User: The target is ribosome maturation factor RimP from Holospora: MNRESIWSALNPYLEDLGYSLVQIILQIKKEPDLCIMIEHKKTLGLSLYECEKLSSGIQQLLKEKKLLTDEQILEISSPGVERPLVTPDHYRRYIGSRILLGIQGNKGQKYEGILQNVLGSGIVLALDQDGILSIEWSSIRFCKLVHKFETEKETKG

The starting minibinder is: PERRRMKIYSDEPLSEVIKELAEKYLEEGVIYDIEINLSSGERYDLIVRKIGDDFYDPKLRIL

All structures and binding outcomes here are computed predictions, not measurements.

What happens to predicted affinity when Ile18Tyr/Asp57Arg is introduced into the binder?

Advisor: Predicted affinity falls sharply, so the parent sequence stays. Its helix residue Ile18 rests against target Leu48, Tyr49 and Glu52, and its Asp57 hydrogen-bonds to target Ser78. The mutant cannot be placed reliably, so extra bulk and reversed charge are only possible causes.

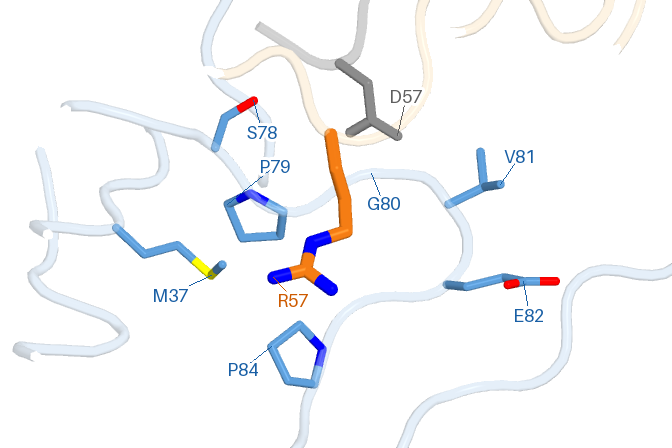
Asp57Arg near target Ser78, Gly80 and Glu82, with the old side chain gray, the new one orange and target residues blue. Each close-up shows one of several predicted models, with close polar atoms joined by dashes; the text follows the consensus of the predictions, so the two can differ.

User: What would you anticipate from Leu14Lys/Phe55Gly?

Advisor: A decline in predicted binding. Binder Leu14 lies against target Glu52, while binder Phe55 grazes target Thr43. Glycine may loosen the binder's strand, but there is no dependable bound structure to check.

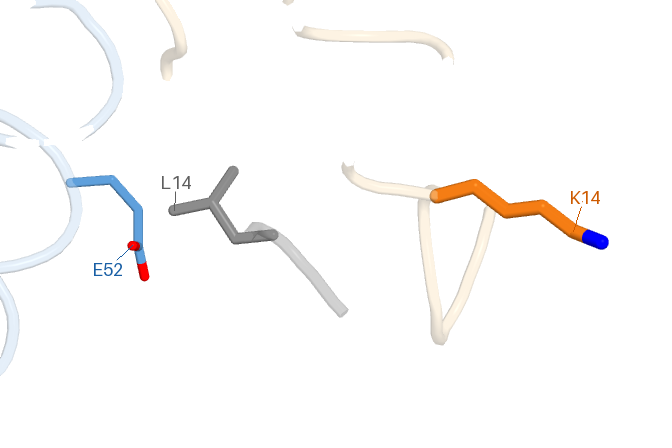
Leu14Lys beside target Glu52, overlaid on the parent pose.

User: After Ala22Gly/Arg61Asn, does predicted binding go down?

Advisor: Yes, it is predicted to drop steeply. Binder Ala22 only brushes target Leu48, but binder Arg61 touches target Pro32 and Ile73 and forms a salt bridge with Glu75. Losing that charge or weakening the helix with glycine could be responsible, though the new contacts are uncertain.

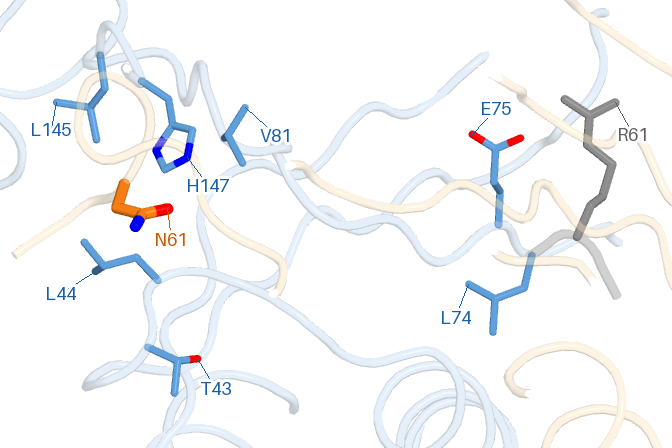
Arg61Asn overlaid on the parent pose, with target Leu74 and Glu75.

User: Does Leu14Ala/Leu60Phe outperform the parent sequence?

Advisor: No, it is predicted to underperform. Ala14 still touches target Glu52. Phe60 keeps leucine's contact with target Cys51 and backbone hydrogen bond to Ile76, and also reaches target Glu52 and Ser55. These contacts do not explain the decline.

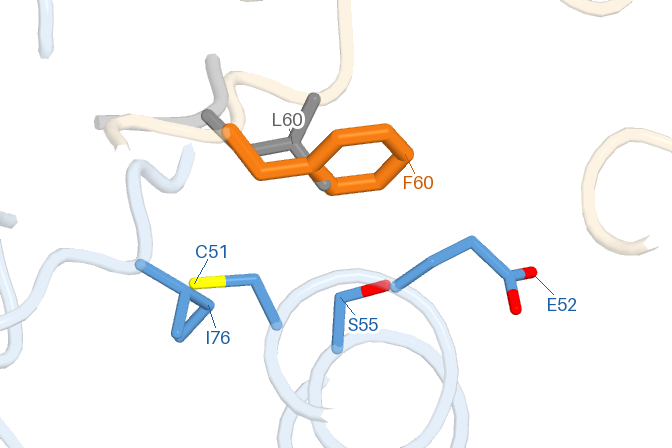
Leu60Phe among target Cys51, Glu52, Ser55 and Ile76.

User: Would Tyr56Glu/Leu60Met likely compromise the binder's hold?

Advisor: Yes, the predicted hold is far weaker, with no trustworthy placement. In the parent, Tyr56 covers target Leu48 and Leu60 meets target Cys51. Methionine remains nonpolar, so a charge beside target Leu48 seems the likelier problem, although neither mutation is isolated.

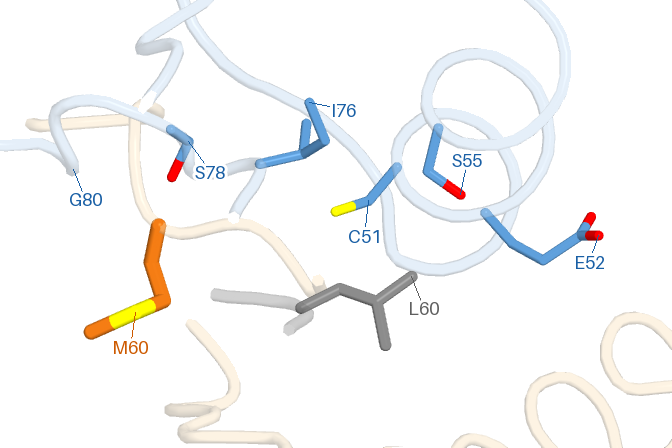
Leu60Met overlaid on the parent pose near target Cys51, Ser55 and Ile76.

User: What happens to affinity with Ala22Leu/Lys59Ile?

Advisor: Predicted affinity holds steady, and the parent sequence is kept. Ile59 lies against target Glu75 and Ser77 as lysine does, suggesting that the charge is dispensable. Binder position 22 loses its faint touch on target Leu48, and binder Tyr56 also leaves that residue.

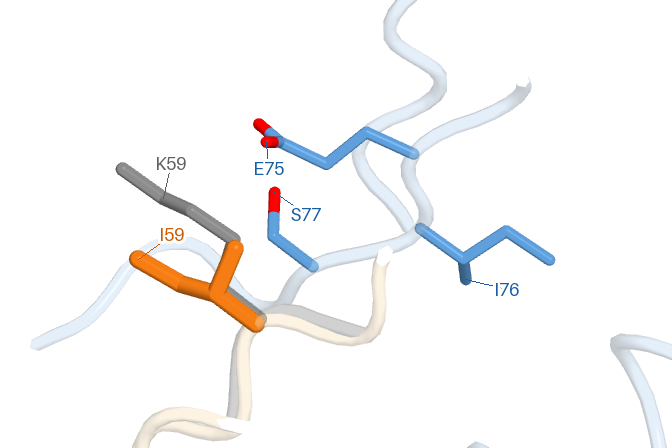
Lys59Ile beside target Glu75, Ile76 and Ser77.

User: What would you expect from Leu14Phe/Leu60Gln?

Advisor: A large decline in predicted binding. The original leucines meet target Glu52 and Cys51 respectively, while the mutant has no reliable bound arrangement. Polar glutamine may be a poor partner for the nonpolar surface at target Cys51.

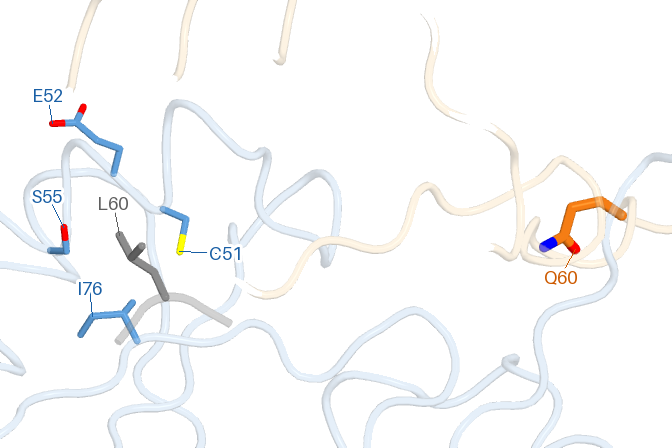
Leu60Gln overlaid on the parent pose near target Cys51 and Ile76.

User: After Lys59Ile/Ile62Asn, does binding go down?

Advisor: Yes, predicted binding goes down. Ile59 retains lysine's contacts. Asn62 keeps the backbone bond to target Leu74 but trades packing against target Ser55 and Gln59 for hydrogen bonds, which may not repay the cost of shedding water. Binder Pro58 and Leu63 also lose packing on target Ser78 and Ile73, while binder Leu60 gains target Glu52.

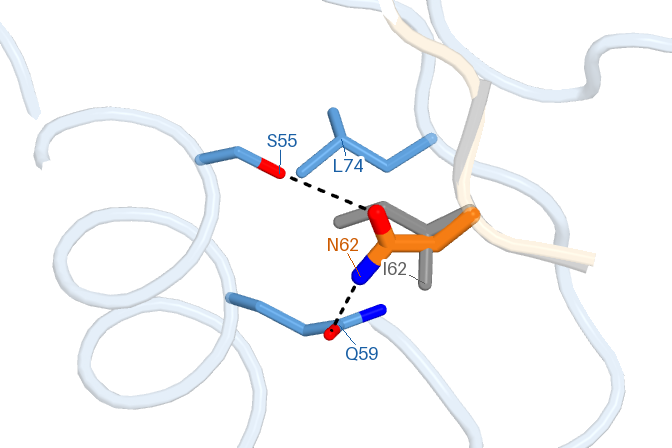
Ile62Asn with target Ser55, Gln59 and Leu74.

User: Does Val48Ala/Ile51Leu outperform the parent sequence?

Advisor: Yes, it is predicted to bind better, and it becomes the parent sequence. Binder positions 48 and 51 give up steady contact with target Leu48 and Val81. Binder Phe55 replaces Tyr56 against target Leu48, and binder Asp57 loses its bond to target Ser78. These changes, mostly losses, leave the gain unexplained.

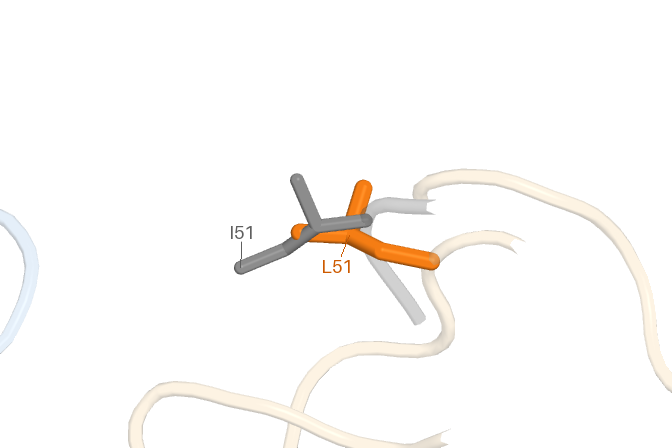
Ile51Leu, with the old binder overlaid on the new pose and no target residue close enough to draw.

User: Would Ile18Met/Pro58Ile likely compromise the hold?

Advisor: Unlikely; the predicted hold tightens greatly, and both mutations join the parent sequence. The binder shifts, with Met18 touching target Leu48 and Glu52 but no longer Tyr49. Like proline, Ile58 sits against target Leu46, Leu48 and Cys51 and pairs with the backbone of Ser78. Packing on target Ser78 gives way to extra hydrogen bonds from the binder backbone at 56 and 58, while binder Phe55, Lys59 and Leu63 each lose a contact.

Isoleucine favors strands and has the backbone NH that proline lacks, which plausibly helps, though Met18 may contribute.

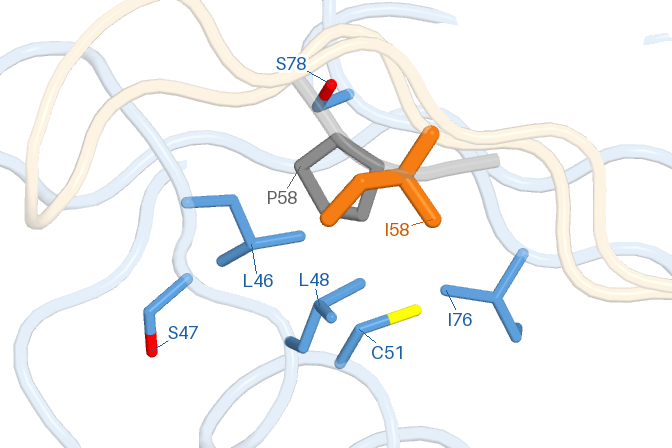
Pro58Ile among target Leu46, Leu48, Cys51 and Ser78.

User: What happens to affinity with Arg49Met/Ile58Pro?

Advisor: Predicted affinity falls sharply. Both extra backbone bonds to target Ser78 vanish, as does position 58's contact with target Leu48, although binder Asp57 and Lys59 regain target Ser78 and Ser77. Binder position 49 makes no lasting contact in either form, so proline is the likelier cause.

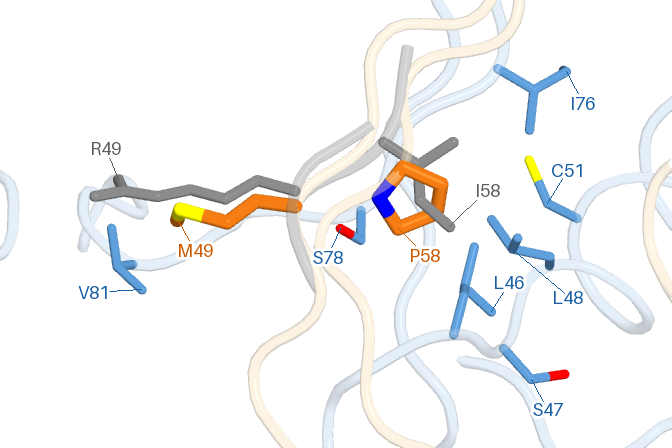
Ile58Pro/Arg49Met, with target Leu46, Leu48, Cys51 and Ser78.

User: What would you anticipate from Glu28Asp/Ile58Lys?

Advisor: A large predicted decline, with no credible complex. The parent's Glu28 has no stable target contact, whereas its Ile58 nestles against target Leu46, Leu48 and Cys51. Burying a charge in that hydrophobic patch is probably costly.

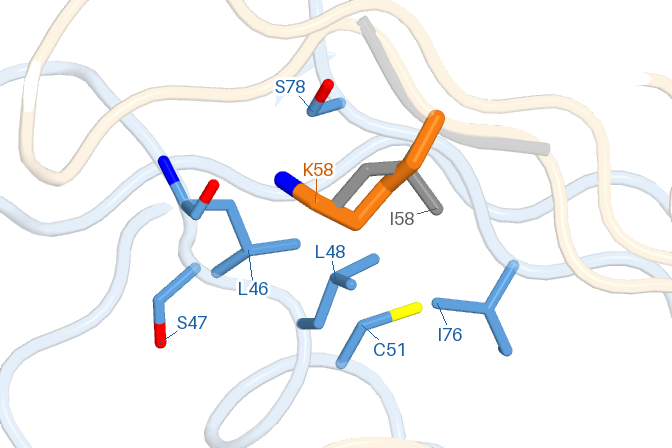
Ile58Lys overlaid on the parent pose near target Leu46, Leu48 and Cys51.

User: After Leu14Phe/Ile62Met, does binding go down?

Advisor: No, predicted binding stays level, and the parent sequence remains. Phe14 still meets target Glu52, and Met62 preserves contacts with target Ser55, Gln59 and Leu74. Binder Ala22 gains target Leu48 as binder Arg61 loses target Ile73. Tolerance of Phe14 here points toward Gln60 as the trouble in Leu14Phe/Leu60Gln, albeit in a different parent.

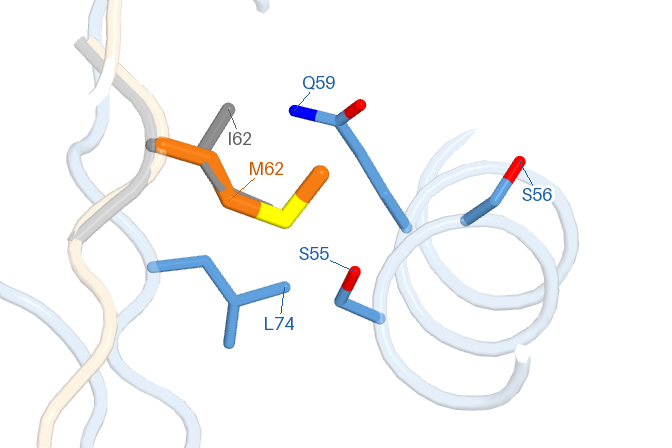
Ile62Met beside target Ser55, Gln59 and Leu74.

User: Does Met18Asn/Phe55Ser outperform the parent sequence?

Advisor: No, it is predicted to underperform. Asn18 keeps target Leu48 but loses Glu52. The parent's Phe55 spreads over target Leu44, Gly45, Gly80 and Val81, whereas serine just hydrogen-bonds to the Leu44 backbone. Lost nonpolar packing probably outweighs new contacts from binder Asp57 and Lys59 to target Gly80 and Ser77.

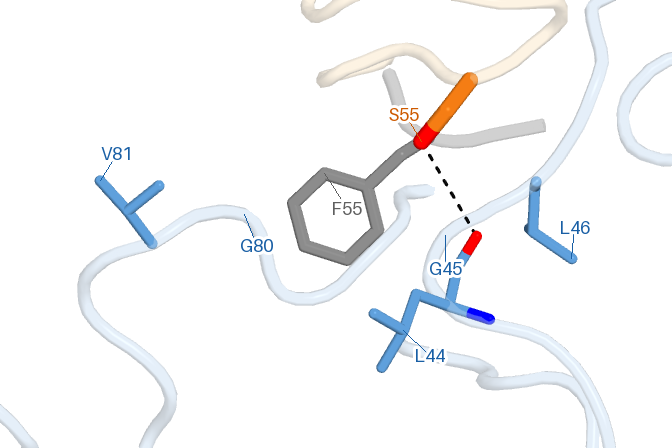
Phe55Ser with target Leu44, Gly45, Gly80 and Val81.

User: Would Leu14His/Leu60Met likely compromise the hold?

Advisor: Unlikely; the predicted hold stays about the same, and neither mutation is kept. Like the leucines, His14 touches target Glu52, and Met60 meets target Cys51 and pairs with the Ile76 backbone. This adds to the suspicion that Glu56 is the problem in Tyr56Glu/Leu60Met, though the parent differs.

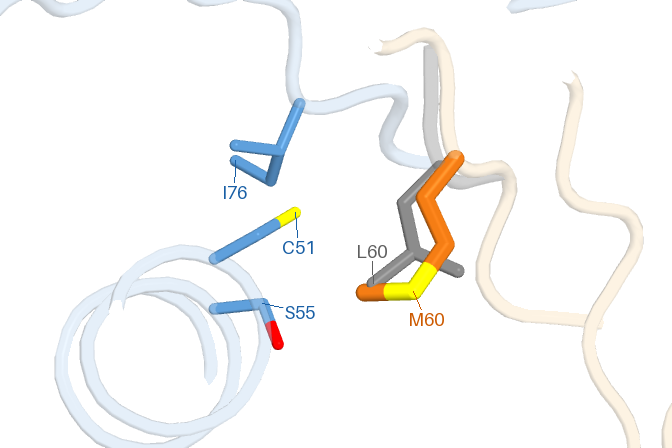
Leu60Met beside target Cys51, Ser55 and Ile76.

User: What happens to affinity with Glu2Arg/Met18Leu?

Advisor: Predicted affinity holds steady, leaving the parent sequence unchanged. Binder position 2 has no persistent target contact either way. Leu18 matches methionine's contacts with target Leu48 and Glu52, so either nonpolar side chain appears to fit.

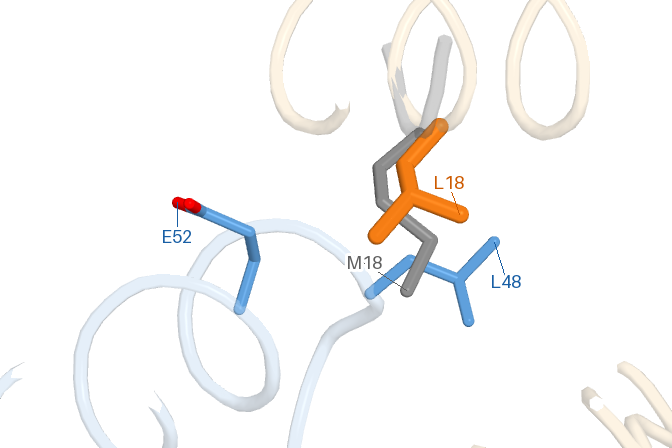
Met18Leu against target Leu48 and Glu52.

User: Which design comes out best, and what does this target want?

Advisor: The best carries Ile18Met/Val48Ala/Ile51Leu/Pro58Ile and is predicted to bind far better than the start, with a confidently modelled interface: PERRRMKIYSDEPLSEVMKELAEKYLEEGVIYDIEINLSSGERYDLIARKLGDDFYDIKLRIL

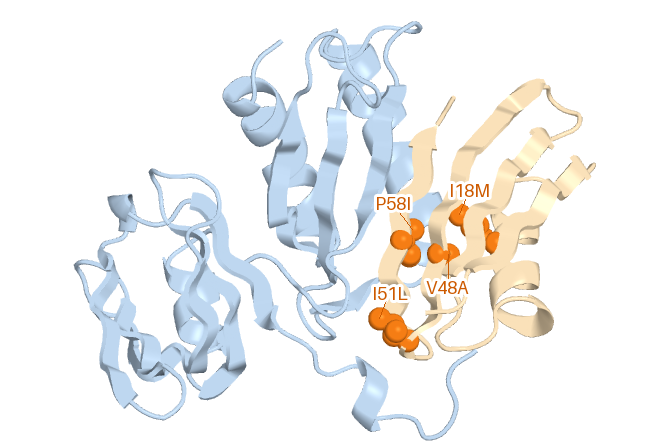
The final complex, with the target pale blue, the binder pale orange and side chains that differ from the start as orange spheres.

The predictions favor a binder strand that pairs with the target's backbone: binder Asp54 and Tyr56 with target Leu46, and binder Ile58, Leu60 and Ile62 with target Ser78, Ile76 and Leu74 respectively.

Along that strand, they favor isoleucine at 58 against target Leu46, Leu48 and Cys51, and nonpolar side chains at 60 and 62, where methionine also serves. The best design has aromatic rings at 55, over target Leu44 and Val81, and at 56, on target Leu48, while its Arg61 complements target Glu75. On the binder helix, methionine or leucine suits 18, and 14 accepts leucine, phenylalanine or histidine.

The predictions argue most clearly against proline or lysine at binder position 58. Mutants with glycine or serine at 55, glutamate at 56, glutamine or phenylalanine at 60, tyrosine at 18, or asparagine at 18, 61 or 62 also fare worse. Because the mutations come in pairs, each single-position preference remains an inference.